# Nanobody substitutions against RNA polymerase sigma factor SigD

Target, SigD from Nocardiaceae (possibly a single domain): MTKLQRPDALDGLEVAARHGGAASKARLYCAVRPLAVRRARVELEPHAAELVADAVCRSVVNSVPGRAASDGSLVRLVHSTTRRLIDRTDSKSRIGLPAEIEALPERLREVLIMRLIVGLDVDDTAVVLGRTHAQVLVEQHRALATLSAVAAAAAS

Starting nanobody, numbered sequentially rather than by an antibody scheme: QVQLVESGGGMVQPGGSLRLSCAASGFSSNIIFMSWVRRAPGKGPEWVSTILVRDDFASYADSVKGRFTISRDNAKNTLYLQMNSLKPEDTALYYCTALEIVYGSSGLTLTWYWGQGTQVTVSS

The two are predicted to dock like this:
């Protein structure tokens, strides 16, 4: 399993990319890409997901010079850009979720995707989803409990 | 192939303690979390606790919160459940489980792995 990139590292990479050359921008691109591809593959077939991930990286890296401190964290931009580009993708490229994940209430499913599939920590999950740290903890707990109980019942 | 083998079960008096182990082999980097699930006599399965592989974040059922502790030893690839202040209602067959999530050509695939269980009996 590829080691998940820390979102705090994104802020440092953003600063470096704003002031640096091609190498700094490439490091930012490489840090953003895993987050984008993991998110896109939740809803899109592999080829379309890779295309979205590359487009997200280009958009995010190109936006860095024009960003102000008031624009919020870069992980929020990565998420919103990824969502927007997924939404613009041809419906024929879309795939369904596993039944166990699709059956979760939407708020729990969203937390599960960010925490477990994309790999964001609690604070960045809160930022991305517009929730408090405490809400993320409660919703994560409920998502894990629900998913585990469904799996246990199916195995009986 | 992922294999899970539980051990550490046995008989204990109320108020006692036990530590369950689950030795894991064949683990892939796609294992997302591990759990303990128990099945009491004549009852269906009950979720006990889950630990996230990435950051060891732990969650517990209300019935065991404060008495049980889930943990992992990453170097030994082993999951533990420390059970303290045991009660007769904790009597059950305890299973170790793991969830693998992989990307397939048709989207995400969830695969659950189960051990064979270890018996815990709490009685006078």
């Amino acid at each position: 399993m590829t080691k998940l990139q820390r979102p705090d590292a994104l802020d440092g990479l953003e600063v470096a990319a704003r002031h640096g050359g091609a190498a700094s921008k490439a490091r930012l691109y490489c840090a953003v890409r895993p987050l984008a591809v993991r998110r896109a593959r939740v809803e899109l077939e592999p080829h379309a997901a890779e295309l979205v991930a590359d487009a997200v990286c280009r958009s995010v890296v190109n936006s860095v010079p024009g960003r102000a401190a008031s624009d919020g964290s870069l992980v929020r931009l990565v998420h919103s850009t990824t969502r927007r580009l997924i939404d613009r993708t041809d419906s024929k490229s879309r795939i369904g979720l596993p039944a166990e994940i699709e059956a979760l209430p939407e708020r729990l499913r969203e937390v599960l995707i960010m925490r477990l599939i994309v790999g964001l920590d609690v604070d960045d999950t809160a930022v991305v989803l517009g929730r408090t740290h405490a809400q993320v903890l409660v919703e994560q707990h409920r998502a894990l409990a629900t998913l585990s109980a469904v799996a246990a019942a199916a195995a009986s | 192939q992922v294999q899970l083998v539980e051990s550490g079960g046995g008989m204990v008096q109320p108020g006692g303690s036990l530590r369950l182990s689950c030795a894991a082999s064949g683990f892939s980097s796609n294992i997302i979390f591990m759990s303990w699930v128990r099945r009491a006599p004549g009852k269906g399965p009950e979720w006990v606790s889950t630990i996230l592989v990435r950051d060891d974040f732990a969650s517990y059922a209300d019935s065991v919160k404060g008495r049980f502790t889930i943990s992992r030893d990453n170097a030994k690839n082993t999951l533990y459940l420390q059970m303290n202040s045991l009660k007769p209602e904790d009597t059950a067959l305890y299973y170790c489980t793991a969830l693998e999530i992989v990307y397939g050509s048709s989207g995400l695939t969830l695969t659950w792995y189960w051990g064979q269980g270890t018996q815990v009996t709490v009685s006078s």

Every structure and every effect on binding described here is computed, not measured.

## The CDR loops and nearby target surface

Round 1 introduces N30Y and S106M, and predicted affinity is essentially unchanged. Binder position 30 in CDR1 has no stable target contact as Asn or Tyr, while Met106 in CDR3 only grazes target Ile95 and Gly96, as serine does. The larger side chains apparently find nothing more to bury. The starting design remains the parent, the sequence on which the next round builds.

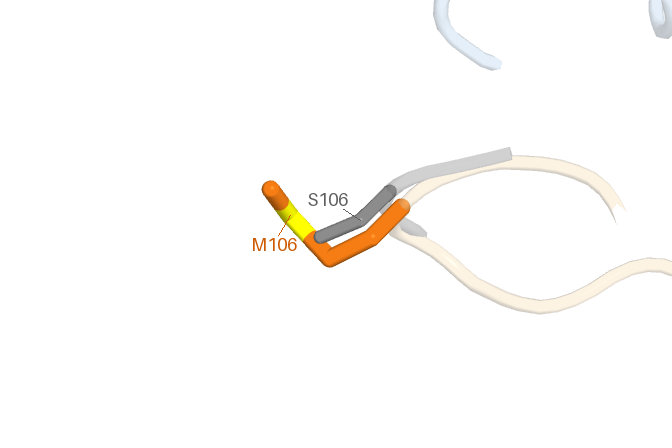
S106M, with the old side chain gray and the new one orange; target residues, blue in close-ups, are too distant to appear here. In every panel, a dashed line is a polar contact in that particular model; some don't hold up in repeat predictions, and the text doesn't count them.

Round 2, with S29V and F57S, is predicted to bind worse. In CDR1, Val29 loses the contact that Ser29 makes with target Met1. In CDR2, Ser57 gives up the phenyl ring's packing against target Leu137 and Gln140 and merely brushes Arg115. Either loss could be responsible, and a new contact between binder Leu108 and target Ile117 does not compensate.

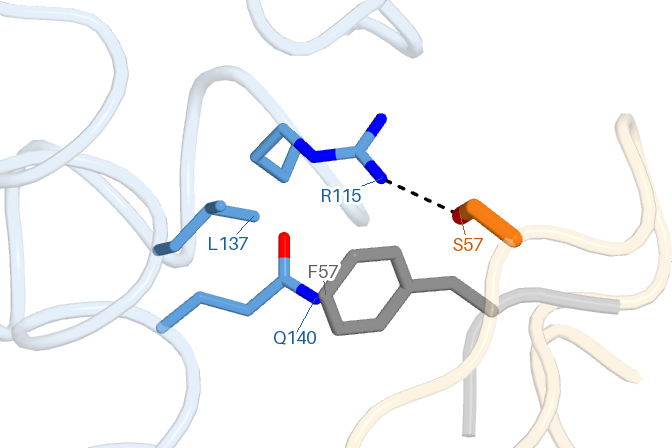
F57S beside target Arg115, Leu137 and Gln140.

Round 3 makes Y103F and L108I in CDR3, and predicted affinity increases. Binder Tyr103 hydrogen-bonds to the backbone of target Arg38 and lies against Arg41. Phe103 gives up that bond but packs against both arginines and target Ile117. Binder Ile108 keeps leucine's contacts with target Val42 and Pro98 and also reaches Ile117. Better burial of this nonpolar residue is a plausible explanation, though neither substitution can be credited alone. Both are carried forward in the new parent.

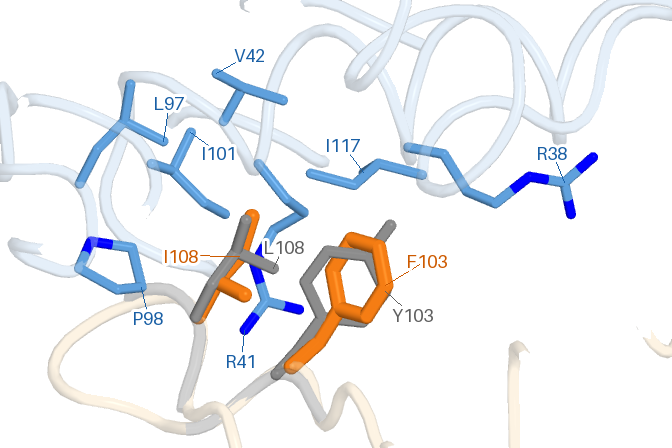
Y103F and L108I among target Arg38, Arg41, Val42, Pro98 and Ile117.

## The target's C-terminal helix and Pro98 patch

Round 4 pairs F33W with T50S and is predicted to bind about as well as the parent. Binder Phe33 contacts target Leu116, Leu144 and Leu147, whereas Trp33 sits against Leu144 and Ser148. Binder positions 50 and 52 both lose Leu144. New framework contacts, from Arg39 to target Ser156 and from Trp114 to target Ala151, may offset the losses. Neither substitution is kept.

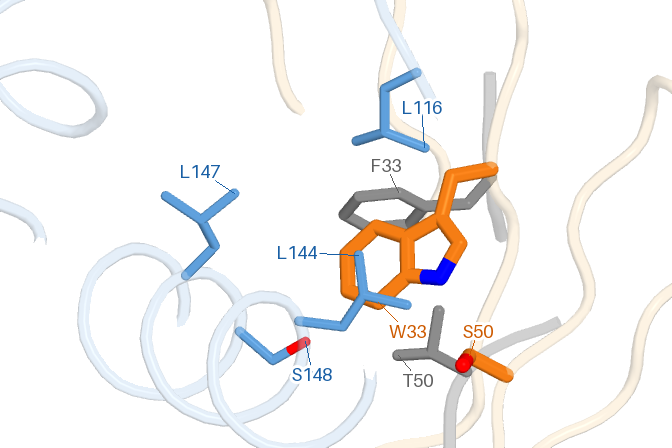
F33W and T50S with target Leu116, Leu144, Leu147 and Ser148.

With F103V and L110W in round 5, predicted affinity decreases. Binder Val103 still meets target Arg38 and Arg41 but falls short of Ile117. Binder Trp110 keeps target Glu100 and Ile101 and gains Ile117 and Leu147, yet both it and neighboring Ile108 lose target Pro98. The bulky indole may shift the loop, although the shorter side chain at 103 could also contribute.

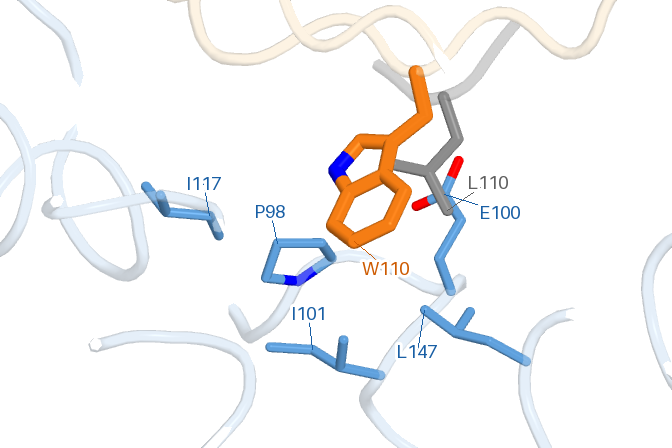
L110W among target Pro98, Glu100, Ile101, Ile117 and Leu147.

Round 6 combines S105R and L110V, giving a design predicted to bind worse. Binder position 105 stays peripheral, with arginine only skimming target Pro46. Binder Leu110 spans target Pro98, Glu100 and Ile101, but valine, a carbon shorter, retains only Pro98. That loss of reach seems the likelier cause.

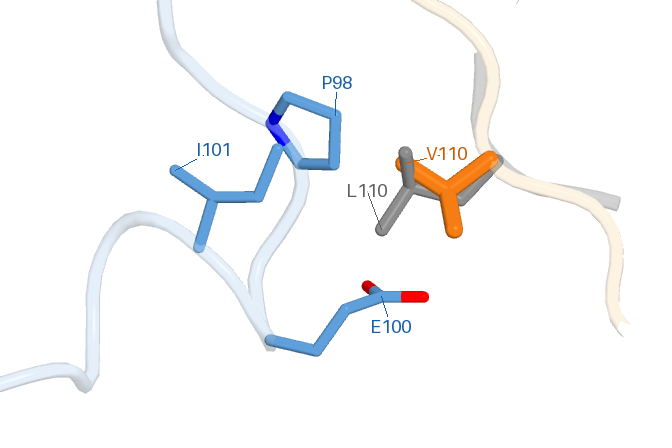
L110V next to target Pro98, Glu100 and Ile101.

Round 7 brings T50Y and W112I, and predicted affinity decreases sharply. Binder Tyr50 adds target His141 to threonine's contact with Leu144, while binder Ile112 keeps target Ala151 but loses the tryptophan's contact with Leu147. Binder Phe33, Phe57 and Leu110 also separate from target Leu116, Gln140 and Pro98, respectively. Adding bulk at one point along the helix and removing it at another may change how the whole nanobody sits.

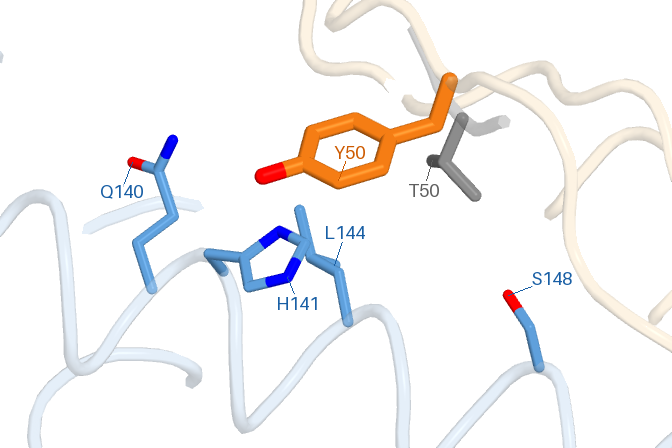
T50Y facing target Gln140, His141, Leu144 and Ser148.

## The target's Arg41 patch and central leucines

In round 8, F57W and F103R produce a design predicted to bind far worse. Binder Trp57 keeps target Leu137 and Gln140 and extends to His141 and Leu144. Binder Arg103 exchanges the phenyl ring's packing for backbone-mediated hydrogen bonds with target Arg41 and Ile117. A positive charge beside target Arg38 and Arg41 is plausibly costly, though the larger ring at 57 may share the blame.

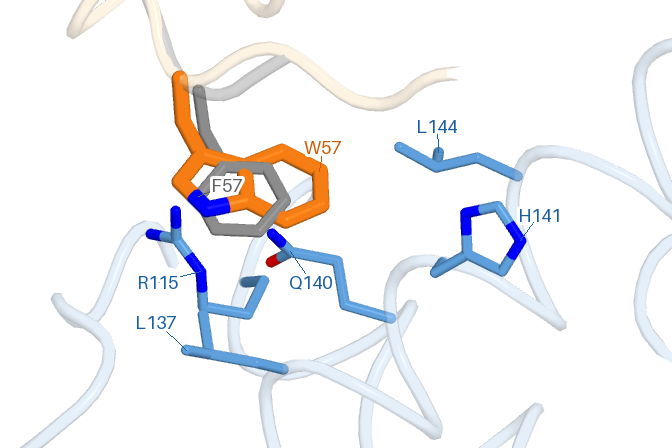
F57W with target Arg115, Leu137, Gln140, His141 and Leu144.

Round 9 tests L52R and F103H, with a large decrease in predicted affinity. In the parent, Leu52 rests against target Leu116 and Leu144, and Phe103 against target Arg38, Arg41 and Ile117. The variant cannot be placed reliably on the target, so its contacts are unknown. A charge between leucines and a more polar ring beside Ile117 could both be unfavorable.

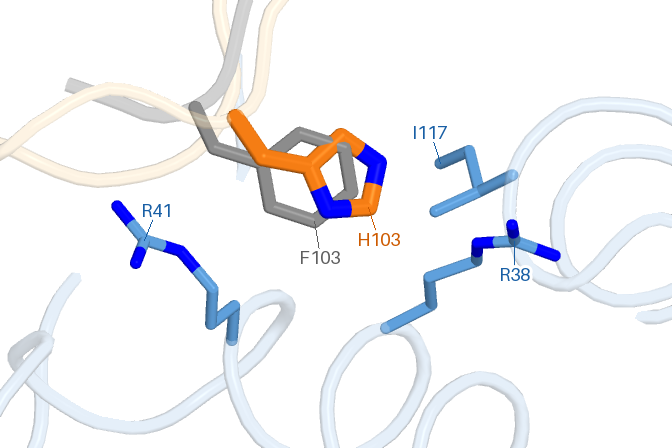
The site of F103H, with target Arg38, Arg41 and Ile117.

F33Y and G107R, in round 10, leave predicted affinity about level. Binder Tyr33 preserves phenylalanine's contacts with the target leucines and adds a hydrogen bond to Ser148. Where binder Gly107 hardly meets target Ile95, arginine lies along Ile95 and Gly96 and hydrogen-bonds to the backbone of Gly96 and Leu97. The added bonds may only repay the cost of taking polar groups out of water. The parent stays as it is.

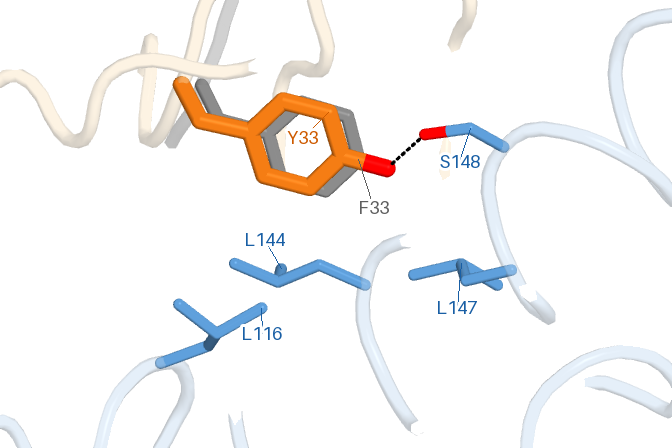
F33Y against target Leu116, Leu144, Leu147 and Ser148.

Round 11 carries F103S and L110F and is predicted to bind worse. Binder Phe110 touches the same target residues as leucine: Pro98, Glu100 and Ile101. Binder Ser103, however, loses target Arg38 and Ile117 and scarcely reaches Arg41. The contacts point toward the missing ring at 103, without ruling out a poorer fit at 110.

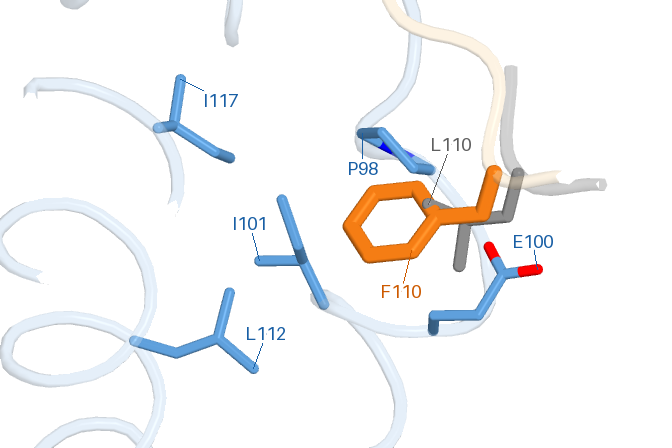
L110F among target Pro98, Glu100, Ile101, Leu112 and Ile117.

Round 12 joins F103G to the reversion I108L, and predicted affinity decreases. Without a side chain, binder Gly103 keeps only a glancing contact with target Arg41. Binder Leu108 holds target Val42 and Pro98 but not Ile117. Neither position now covers Ile117, which supports the reading of round 3.

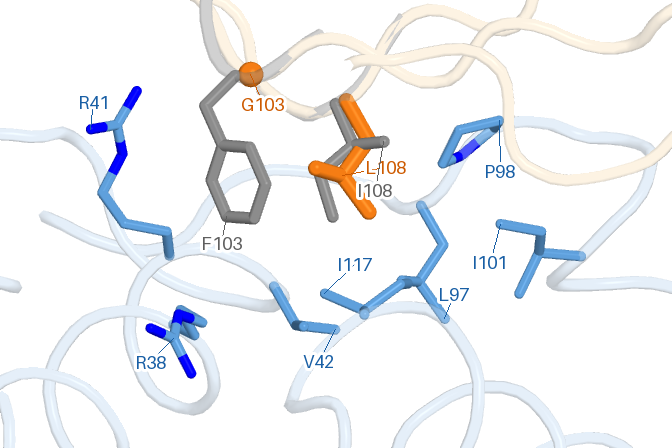
F103G and I108L with target Arg38, Arg41, Val42, Pro98 and Ile117.

## The target's Arg115 region and Ile95 loop

Round 13 introduces D55S and G107F, and the design is predicted to bind much worse. Binder Asp55 forms a salt bridge with target Arg115, whereas Ser55 has no lasting contact. Binder Phe107 gains packing against target Ile95, but neighboring Ile108 trades target Ile117 for Arg41. Losing the charge pair is a likely cost, perhaps compounded by the change in CDR3.

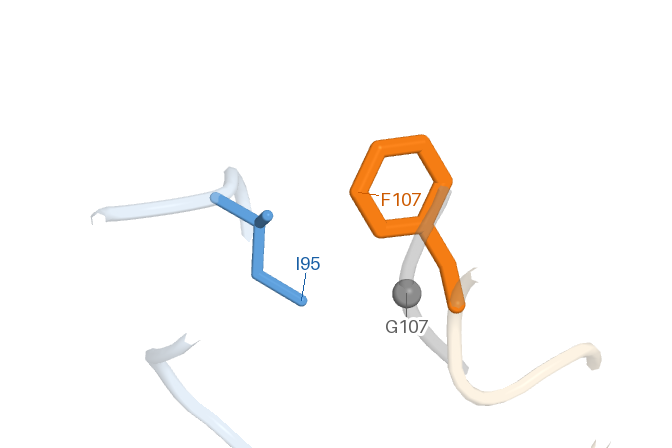
G107F beside target Ile95.

With D55Y and I108D in round 14, predicted affinity decreases steeply. No dependable bound arrangement emerges, so only the parent's contacts offer an explanation. Tyrosine at binder position 55 cannot form the salt bridge with target Arg115. Aspartate at 108 would put a charge against target Val42, Pro98 and Ile117, whose side chains offer it no polar partner.

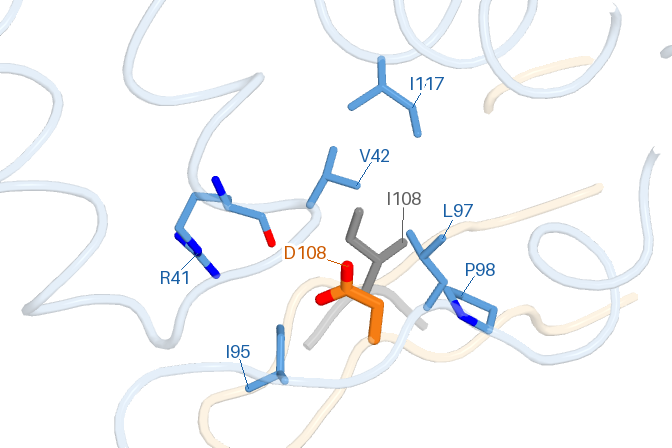
The site of I108D, with target Arg41, Val42, Ile95, Leu97, Pro98 and Ile117.

Round 15, T50D with L110I, is predicted to bind worse. Binder Asp50 makes only faint contact with target Leu144, against which threonine packs, and binder Ile110 keeps target Pro98 and Ile101 but loses Glu100. Binder Phe33 also loses target Leu116 and Leu147, and binder Leu52 loses Leu144. A carboxylate may unsettle this hydrophobic cluster, and the altered branching at 110 may add to the cost.

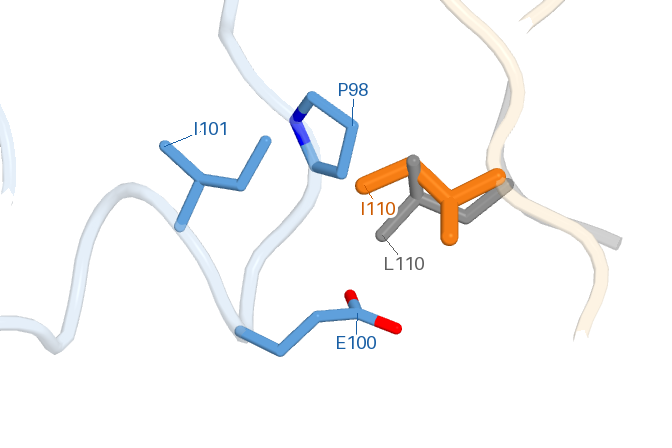
L110I near target Pro98, Glu100 and Ile101.

Round 16 makes F57I and G107Y, and predicted affinity decreases. Binder Ile57 only brushes target Leu137 and Gln140, the phenyl ring's partners, along with Arg115 and Val122. Binder Tyr107 settles against target Ile95, while binder Ile108 again exchanges target Ile117 for Arg41. The same exchange accompanies Phe107, suggesting that an aromatic ring here displaces its neighbor, though that effect cannot be separated from the change at 57.

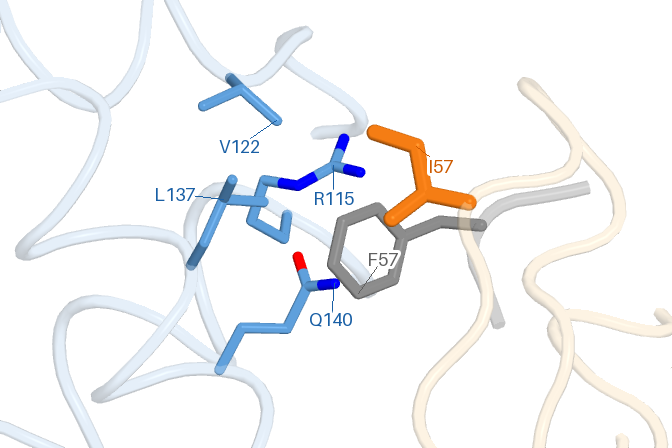
F57I with target Arg115, Val122, Leu137 and Gln140.

In round 17, L52Y and L110K give a design predicted to bind far worse. Binder Tyr52 keeps target Leu116 but leaves Leu144 for Arg115 and Gln140. Binder Lys110 forms a salt bridge with target Glu100 while losing Pro98 and Ile101. Binder Phe33 and Ile108 also lose target Leu147 and Pro98, respectively. The new charge pair apparently cannot replace so much nonpolar packing.

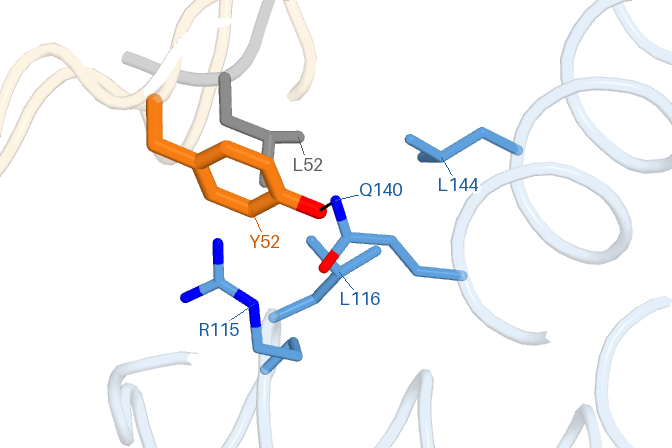
L52Y among target Arg115, Leu116, Gln140 and Leu144.

Round 18 combines I32V and F57V, and predicted affinity increases. Binder Val32 rests against target Leu116, as isoleucine does. Binder Val57 replaces the ring's packing with light contact to target Arg115, Leu137 and Gln140, and binder Leu52 loses target Leu144. These changes do not explain the gain, but they suggest that a ring at 57 is dispensable, at least alongside Val32. Both substitutions are kept.

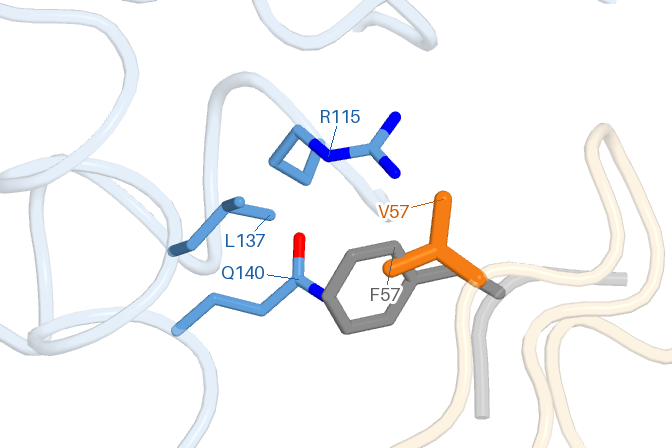
F57V beside target Arg115, Leu137 and Gln140.

## The whole interface

The best design carries I32V, F57V, Y103F and L108I. It is predicted to bind far better than the starting nanobody, and its interface is modelled with confidence.

Final sequence: QVQLVESGGGMVQPGGSLRLSCAASGFSSNIVFMSWVRRAPGKGPEWVSTILVRDDVASYADSVKGRFTISRDNAKNTLYLQMNSLKPEDTALYYCTALEIVFGSSGITLTWYWGQGTQVTVSS

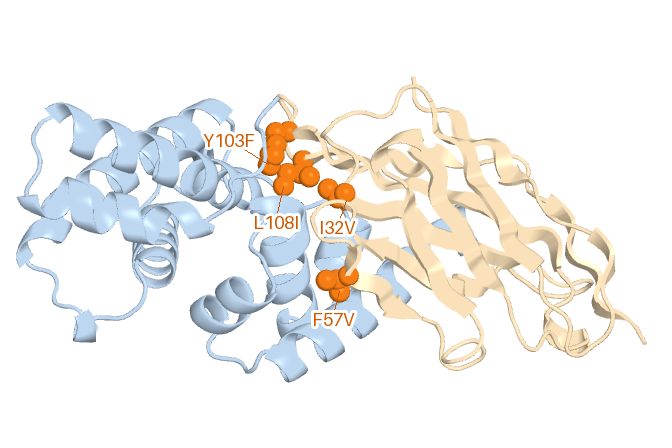
The final complex, with the target pale blue, the binder pale orange and the side chains changed by I32V, F57V, Y103F and L108I as orange spheres.

The predictions favor closely fitted nonpolar side chains in CDR3, although paired substitutions make each positional preference an inference. Binder Phe103 lies against target Arg38 and Arg41 and, with binder Ile108, covers target Ile117. Leucine at 110 suits the target's Pro98, Glu100 and Ile101 patch.

The target's Leu116, Leu144 and Leu147 appear to want uncharged partners: an aromatic ring at binder position 33, a small side chain at 50, aliphatic ones at 32 and 52, and tryptophan at 112. Framework Pro45, Trp47 and Trp114, never varied, extend the contact along the target's C-terminal helix. In CDR2, the favored design pairs Asp55 with target Arg115, hydrogen-bonds Arg54 to the backbone of target Gly119, and needs nothing larger than valine at 57.

The predictions argue against charges at binder positions 50, 52, 103, 108 and 110, against shrinking 103, 110 or 112, against aromatic rings at 50, 52, 107 and 110, and against removing Asp55. They favor preserving the hydrophobic fit over adding hydrogen bonds or salt bridges at its expense.